# Fitting a minibinder to a phosphoesterase

A tyrosine in a loop, just past the end of a helix, is the landmark of this site on a phosphoesterase from Eubacteriales. A 76-residue minibinder is modelled against it. All structures and binding outcomes here are computed, and none has been measured.

Target: MGQDMKILVFSDSHGRTVDIYDAIERETPDGVIHLGDYTEDVRELRRAYAYSSMPIYAVRGNNDFDSDFPMFIVITLGGVKMYLSHGHRERVYGMSSGVMANRARENGCALAMFGHTHRLFLEQIDDIMVFNPGSISLPRGGKKSYGRLTIEDGGFTIEPMFV

Starting binder: MRKTKREKLEEAGVDPEENFEVMLKLIADSDDGVEIDVDKLPSGMAYFVVQHLYDLFKYEHLSLEEKKEKYDELLR

Here is the predicted structure of the unmutated complex.
Amino acid sequence: MGQDMKILVFSDSHGRTVDIYDAIERETPDGVIHLGDYTEDVRELRRAYAYSSMPIYAVRGNNDFDSDFPMFIVITLGGVKMYLSHGHRERVYGMSSGVMANRARENGCALAMFGHTHRLFLEQIDDIMVFNPGSISLPRGGKKSYGRLTIEDGGFTIEPMFV
Amino acid sequence: MRKTKREKLEEAGVDPEENFEVMLKLIADSDDGVEIDVDKLPSGMAYFVVQHLYDLFKYEHLSLEEKKEKYDELLR
Repeated sequence: MGQDMKILVFSDSHGRTVDIYDAIERETPDGVIHLGDYTEDVRELRRAYAYSSMPIYAVRGNNDFDSDFPMFIVITLGGVKMYLSHGHRERVYGMSSGVMANRARENGCALAMFGHTHRLFLEQIDDIMVFNPGSISLPRGGKKSYGRLTIEDGGFTIEPMFV
Repeated sequence: MRKTKREKLEEAGVDPEENFEVMLKLIADSDDGVEIDVDKLPSGMAYFVVQHLYDLFKYEHLSLEEKKEKYDELLR
């Protein structure tokens, strides 16, 4: 039995959470990351999973007017340091990967994850992995998607997953 | 019969006052983002911090005493 930590990564659910619930129930992750739009969906998830020990990490998107959620998080889990942001402040549309890699590097991170564009993106830029899970509900060009992050022995892998 | 958040912290060996001070520091150090090293937090505290930091964040303008009252409400 491995010592893996499994984190599911969602973004841009825009009020449609059914596929998030389906993925969580199917994959039984150790945690969830939601990259914004809408944080109201995050509150719904927190209520539904209030009695589990599954943490839900979240950032505010461009359509979230709720001051309860930060614009970005730098988080260390299982030895992996990550930069999480919706990306609207970083103006990532059309210019995404270099900006996110720089923000991750500035914060000593190995992984940067963002949303906003509703498009899957996965690219290694120097020593920084940059990932966008796409939209779980309203993709632009392609299928509804999310990410599966596996953290193991000081390393990680991240896989695009489709609904 | 569900456990209160205070009970969950105490069962994990986490002092609720220490947890409050950690959360205050995270809020005070934040410009518009947060840095959390989950690996360095006690396991019970990590879960609570992740789930409830931002509930407390919306009261950042309140006095320390008022923030403590809101924190105590979160623990119920």

The landmark, target Y51, meets binder R2. Binder residues 32 to 39 run alongside target residues 71 to 79, pairing backbone to backbone like neighbouring strands in a sheet. The binder's third helix lies across target P55, Y57 and the loop from D68 to P70. Each variant is made from the best design so far and compared with it.

1. Predicted binding deteriorates sharply after E35G+Y47L. In the starting binder, strand residue E35 touches target V74 and forms a salt bridge with K81, while Y47, on the third helix, covers target S53, M54 and P55. Glycine gives up the charge, and leucine the ring and hydroxyl. The variant cannot be placed reliably on the target, and neither replacement can be singled out. Both are dropped.

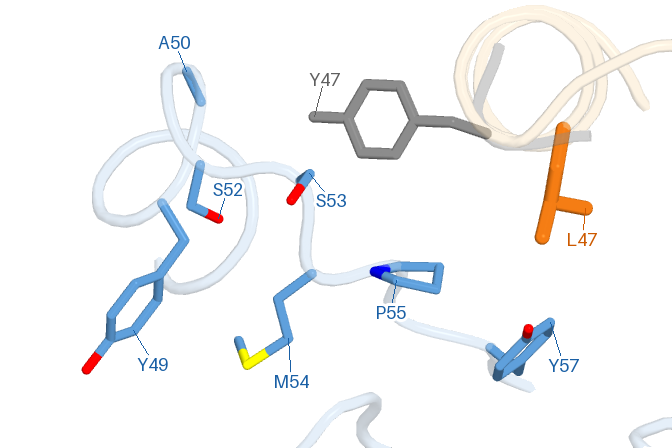
Y47L laid onto the earlier design's pose, with the old side chain gray, the new one orange and target residues, including S52, M54 and P55, blue. Each close-up shows one of several predicted models, with close polar atoms joined by dashes; some don't hold up in repeat predictions, and the text doesn't count them.

2. The D39N form is predicted to grip the target far less tightly. Binder D39, in the loop after the strand, hydrogen-bonds to the backbone of target G78 and G79. Asparagine is similar in size but neutral, which suggests that this glycine turn prefers a charged hydrogen-bond acceptor. No dependable bound structure emerges to check that idea, and D39 stays.

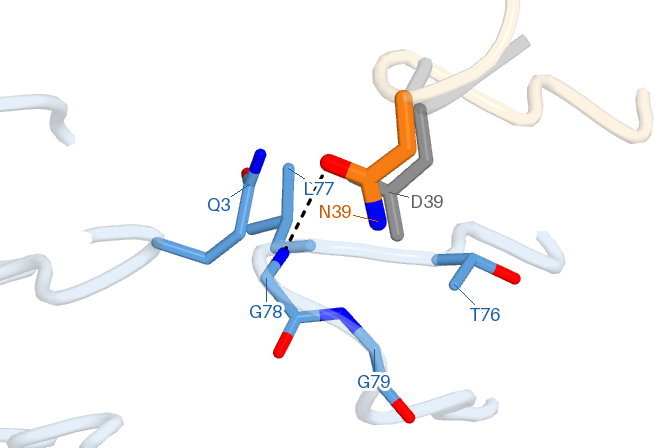
D39N beside target T76, L77, G78 and G79.

3. With F57W+K58P, the binder is expected to outperform the best design so far. At the end of the third helix, F57 only grazes target S67, whereas W57 hydrogen-bonds to its backbone and rests against D68, F69 and P70. Binder P58 still touches target D68 but loses lysine's salt bridge. Tryptophan's broader ring plausibly outweighs that loss, though the replacements are not tested separately. Both carry forward.

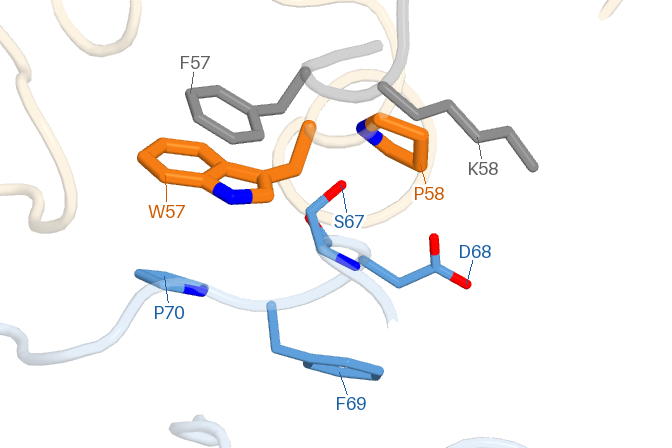
F57W+K58P with target S67, D68, F69 and P70.

4. The prediction for Y47Q+P58S is greatly impaired binding. Binder Y47 spreads across target residues S52 to P55 and bonds to the backbone of Y49 and A50, while Q47 offers only a hydrogen bond to the target's S52 backbone. Binder S58 adds a hydrogen bond to target D68. Lost aromatic packing may outweigh that addition, and removing proline may also loosen the binder's loop. Neither is kept.

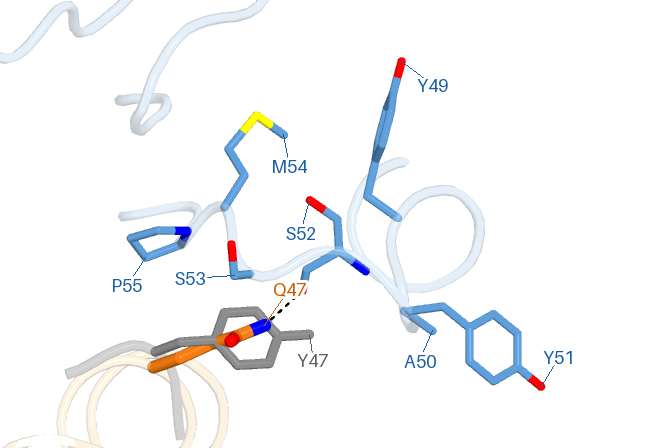
Y47Q alongside target residues Y49 to P55.

5. Computed binding deteriorates after D32Q+D37N. In the loop before the binder's strand, Q32 keeps the backbone hydrogen bond to target M71 but loses aspartate's packing there and its salt bridge with target R89. Binder N37 touches target T76 just as D37 does. The missing charge pair is the likelier cause, and both aspartates stay.

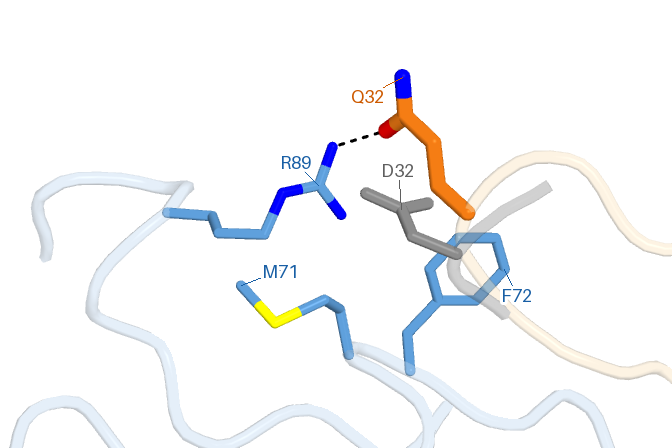
D32Q near target M71, F72 and R89.

6. The G33M+W57N form is modelled as holding the target far less tightly, with no reliable bound arrangement. Asparagine is probably too small to match binder W57's coverage of target D68, F69 and P70. Methionine, meanwhile, adds bulk where strand residue G33 skims target P70 and F72. Either could be responsible, and both are discarded.

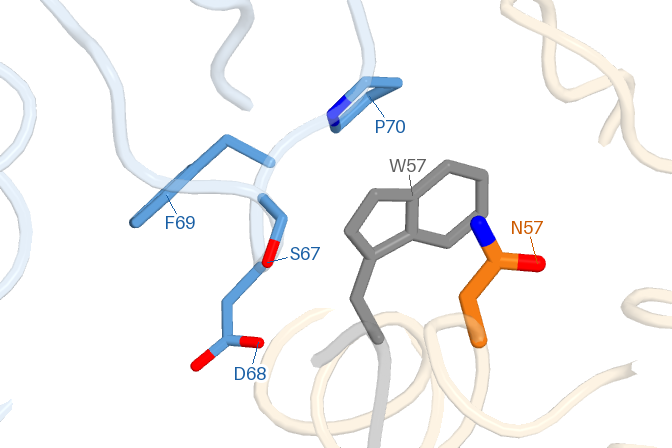
W57N beside the target loop from S67 to P70.

7. With N19V+V38L, the binder is predicted to outperform the best design so far. Just past the strand, L38 keeps valine's contacts with target Y57, I75 and L77, along with the backbone bond to T76. The longer side chain may fill this hydrophobic patch more fully. Position 19, on the binder's second helix, makes no lasting target contact before or after, but could act through the fold. Both carry forward.

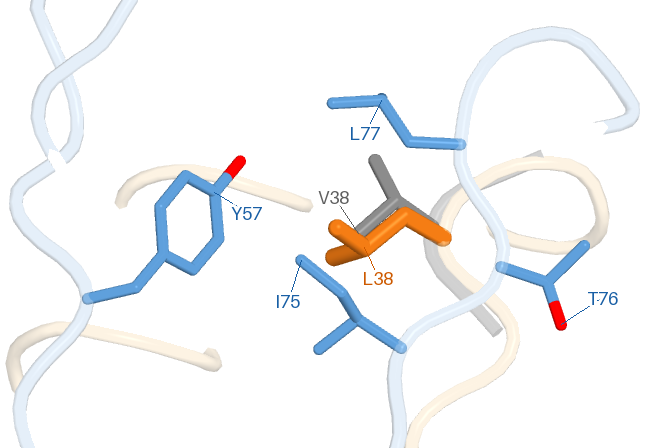
V38L among target Y57, I75, T76 and L77.

8. The computed result for K8R is improved binding. On the binder's first helix, lysine simply leans against target Y51. Arginine keeps that contact and adds hydrogen bonds to the backbone of target A50 and S52. Its broad guanidinium group seems well suited to reaching the carbonyls on either side of the tyrosine. R8 is adopted.

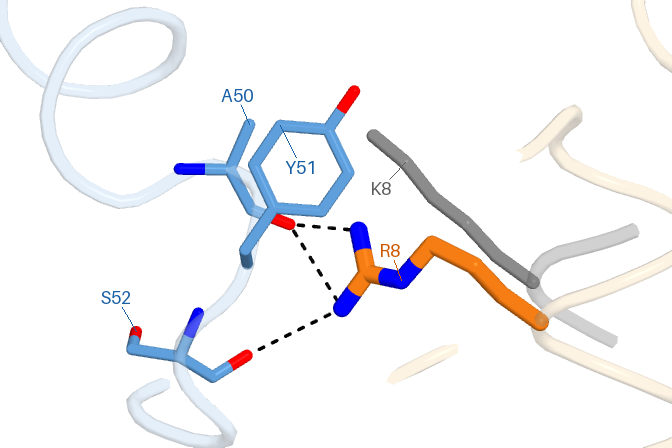
K8R with target A50, Y51 and S52.

9. Modelled binding falls steeply after R8Y+Y54M. Tyrosine lacks the array of donors that binder R8 offers the target's Y51 loop. Methionine removes the third-helix ring that nestles against target Y57, A58, F69 and P70, where Y54 also bonds to the A58 backbone. The variant's placement is too uncertain to reveal new contacts or apportion the loss, and it is set aside.

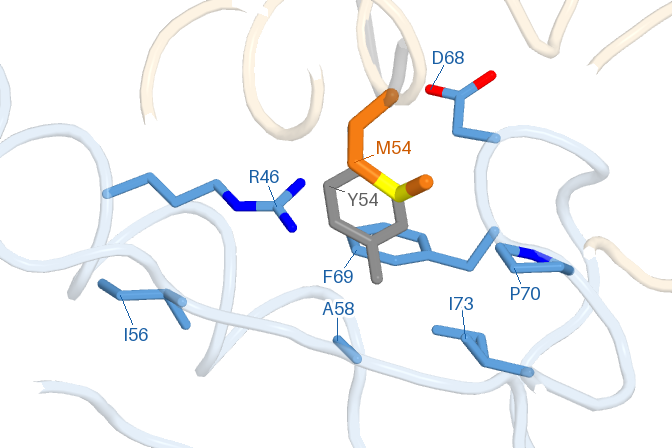
Y54M near target A58, F69, P70 and I73.

10. The R8I+P58K form is expected to grip much less tightly. Binder I8 has no consistent contact with the target, giving up arginine's hold on A50, Y51 and S52. Binder K58 regains the salt bridge with target D68, but binder D55 loses its own with target R46. The restored charge pair apparently cannot offset the losses, so R8 and P58 remain.

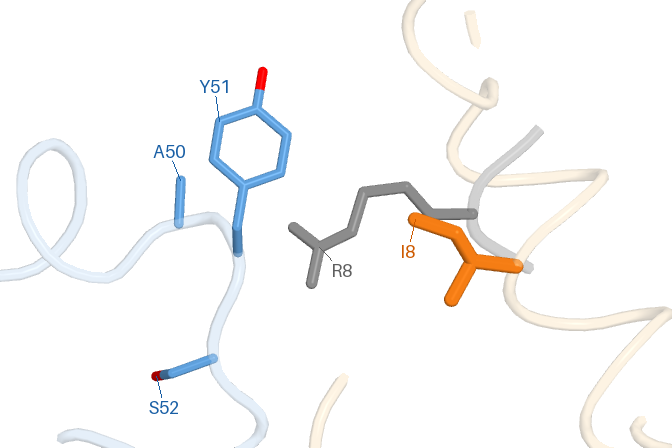
R8I next to target A50, Y51 and S52.

11. With L38T+Y47K, the binder falls far behind the best design so far in predicted binding. T38 still touches target I75 and L77 and adds a hydrogen bond to the T76 backbone, but no longer reaches Y57. Binder K47 merely brushes target S53, where tyrosine covers S53 to P55. Packing thins at both positions, which probably explains the result. Neither is retained.

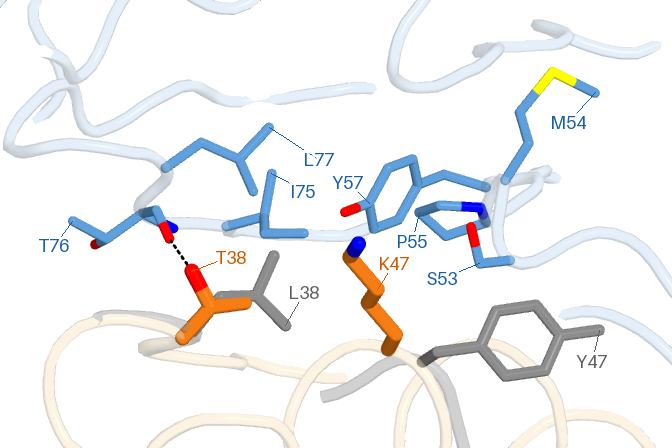
L38T+Y47K with target S53, P55, Y57, I75 and L77.

12. Modelling Y47K+L64V gives severely impaired binding. Binder K47 contacts target S53 but loses M54, P55 and the hydrogen bond to the S52 backbone. Position 64, on the binder's fourth helix, has no regular target contact with either side chain. Suspicion therefore falls on the lysine, although this pair alone cannot prove it. Both are dropped.

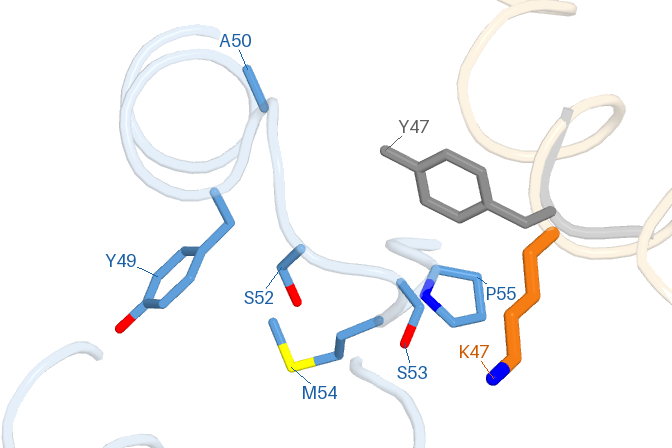
Y47K facing target S52, S53, M54 and P55.

13. Predicted binding deteriorates after D31P+L38T. Binder T38 again loses target Y57, and neighbouring D39 stops packing against target T76 and L77. Binder loop position 31 makes no sustained target contact either way, but proline could constrain the approach to the strand, where V34 loses touch with target P70. The cost cannot be assigned to one replacement, and neither is kept.

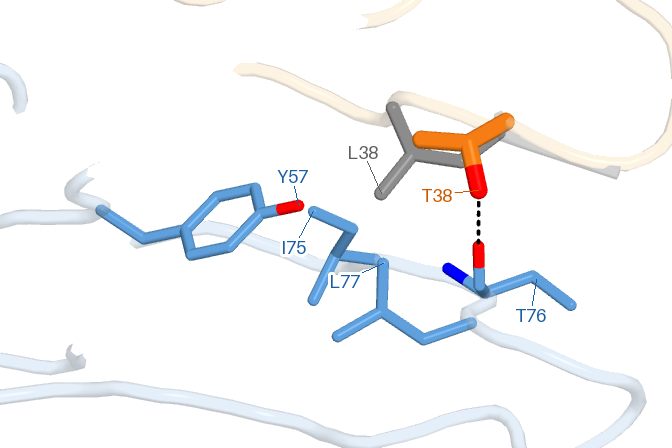
L38T beside target Y57, I75, T76 and L77.

14. The Y47K form is predicted to grip far less tightly. Lysine touches only target S53, giving up tyrosine's contacts with S52, M54 and P55. The effects spread: binder R8 loses its hydrogen bond to target A50, and binder Q51 its side-chain bonds to target R46 and I56. This replacement is enough by itself to cause a large drop, presumably because a flexible, charged chain cannot stand in for a flat ring. Y47 stays.

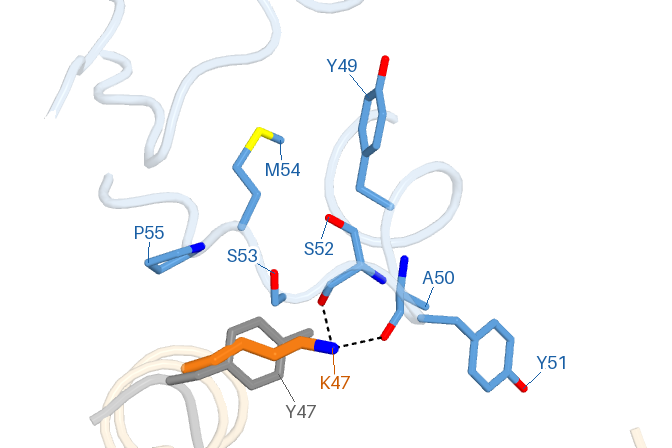
Y47K alongside target residues Y49 to P55.

15. With G33W+Q51T, the binder is expected to underperform the best design so far by a wide margin. Binder Q51, on the third helix, hydrogen-bonds to target R46 and the I56 backbone, and threonine may be too short to do so. Tryptophan may also crowd the binder's strand near target P70 and F72. Without a trustworthy bound structure, both ideas remain guesses. The variant is discarded.

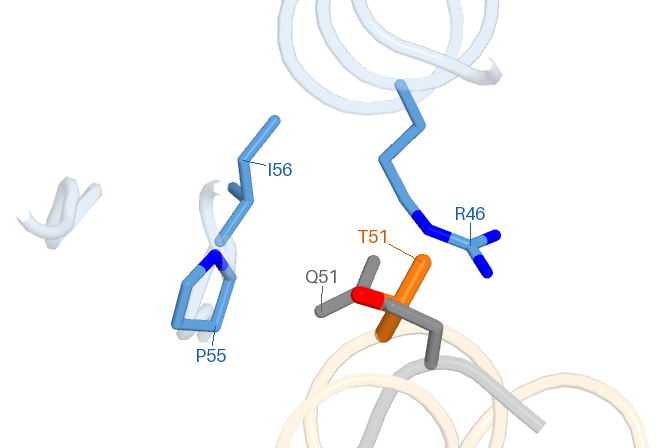
Q51T laid onto the earlier design's pose, near target R46, P55 and I56.

16. The prediction for I27F+L38T is essentially unaltered binding. Binder T38 once more trades contact with target Y57 for an added hydrogen bond to the T76 backbone. Position 27, on the binder's second helix, does not steadily engage the target in either form. Threonine may cost little here, or phenylalanine may compensate in a way the contacts do not show. I27 and L38 stay.

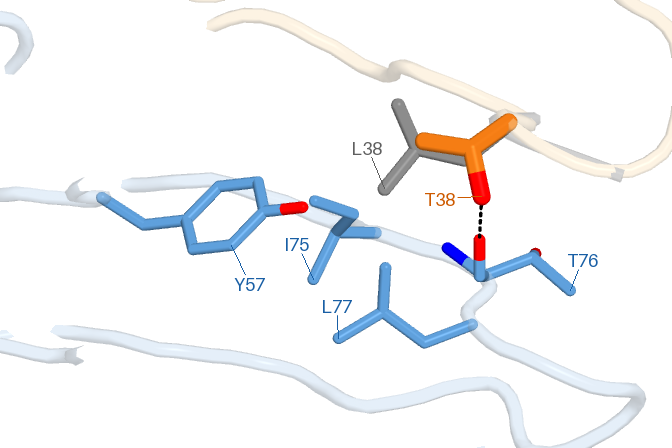
L38T among target Y57, I75, T76 and L77.

17. Computed binding deteriorates greatly after Y47G. With no side chain, binder G47 only skims target S53 and P55, and the hydrogen bond to S52 disappears. Binder Q51 also loses its side-chain bonds to target R46 and I56. Since glycine adds neither charge nor bulk, the result suggests that the tyrosine itself matters, though glycine may also weaken the helix. Y47 is retained.

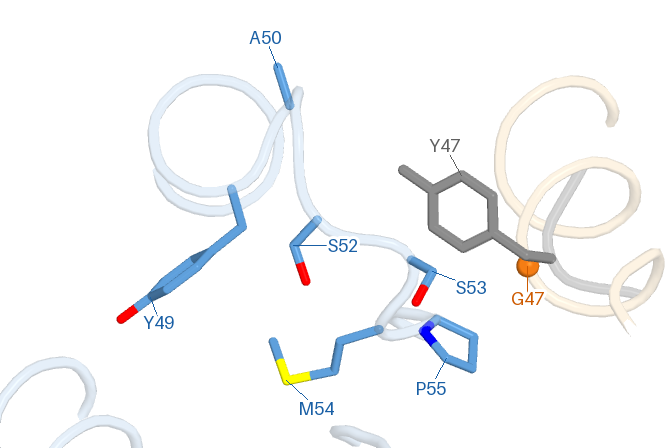
Y47G opposite target S52, S53, M54 and P55.

18. The K68R form is predicted to grip about as tightly as the best design so far. This position on the binder's fourth helix has no persistent target contact with either residue, and the positive charge is conserved, so little change is unsurprising. The replacement is not carried forward.

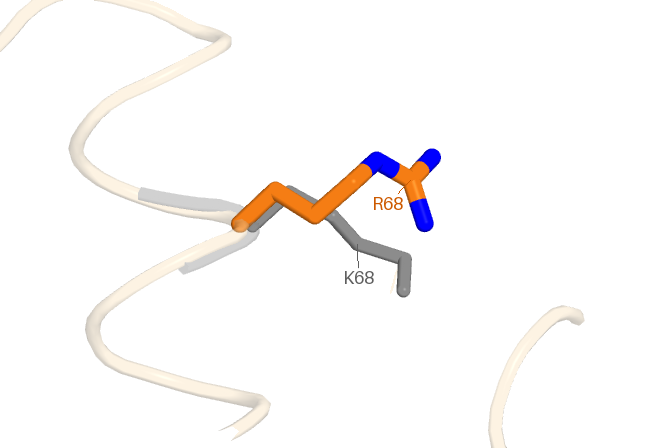
K68R on the binder, with no target residue close enough to draw.

The best design overall is variant 8, which carries K8R+N19V+V38L+F57W+K58P. It is predicted to bind far better than the starting design, and its interface is modelled with confidence.

Final binder: MRKTKRERLEEAGVDPEEVFEVMLKLIADSDDGVEIDLDKLPSGMAYFVVQHLYDLWPYEHLSLEEKKEKYDELLR

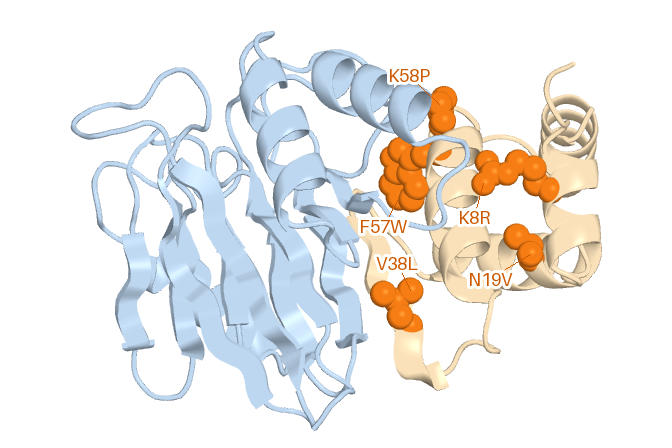
The whole final complex, with the target pale blue, the binder pale orange and side chains that differ from the start as orange spheres.

So what does this target want? The predictions favor a binder strand that pairs with the backbone of target F72, V74 and T76, with acidic side chains along the way: D32 facing target R89, E35 facing K81 and, most clearly, D39 at the target's glycine turn. Leucine at binder position 38 suits the patch of target Y57, I75 and L77, although threonine is tolerated alongside I27F.

On the binder's third helix, they favor aromatic rings. Y47 over target S53 to P55 has the firmest support, while the evidence for Y54 and W57 around target F69 and P70 comes from paired replacements. Long polar side chains complete the interface, with binder R8 bonding to the backbone around target Y51 and binder Q51 reaching target R46 and I56.

The predictions argue against swapping binder D39 for its neutral amide or trading Y47 for a small or flexible residue. More tentatively, they discourage adding bulk at G33, removing the charge at D32 or giving up R8's hydrogen bonds. In these models, an extra polar contact does not reliably make up for lost packing.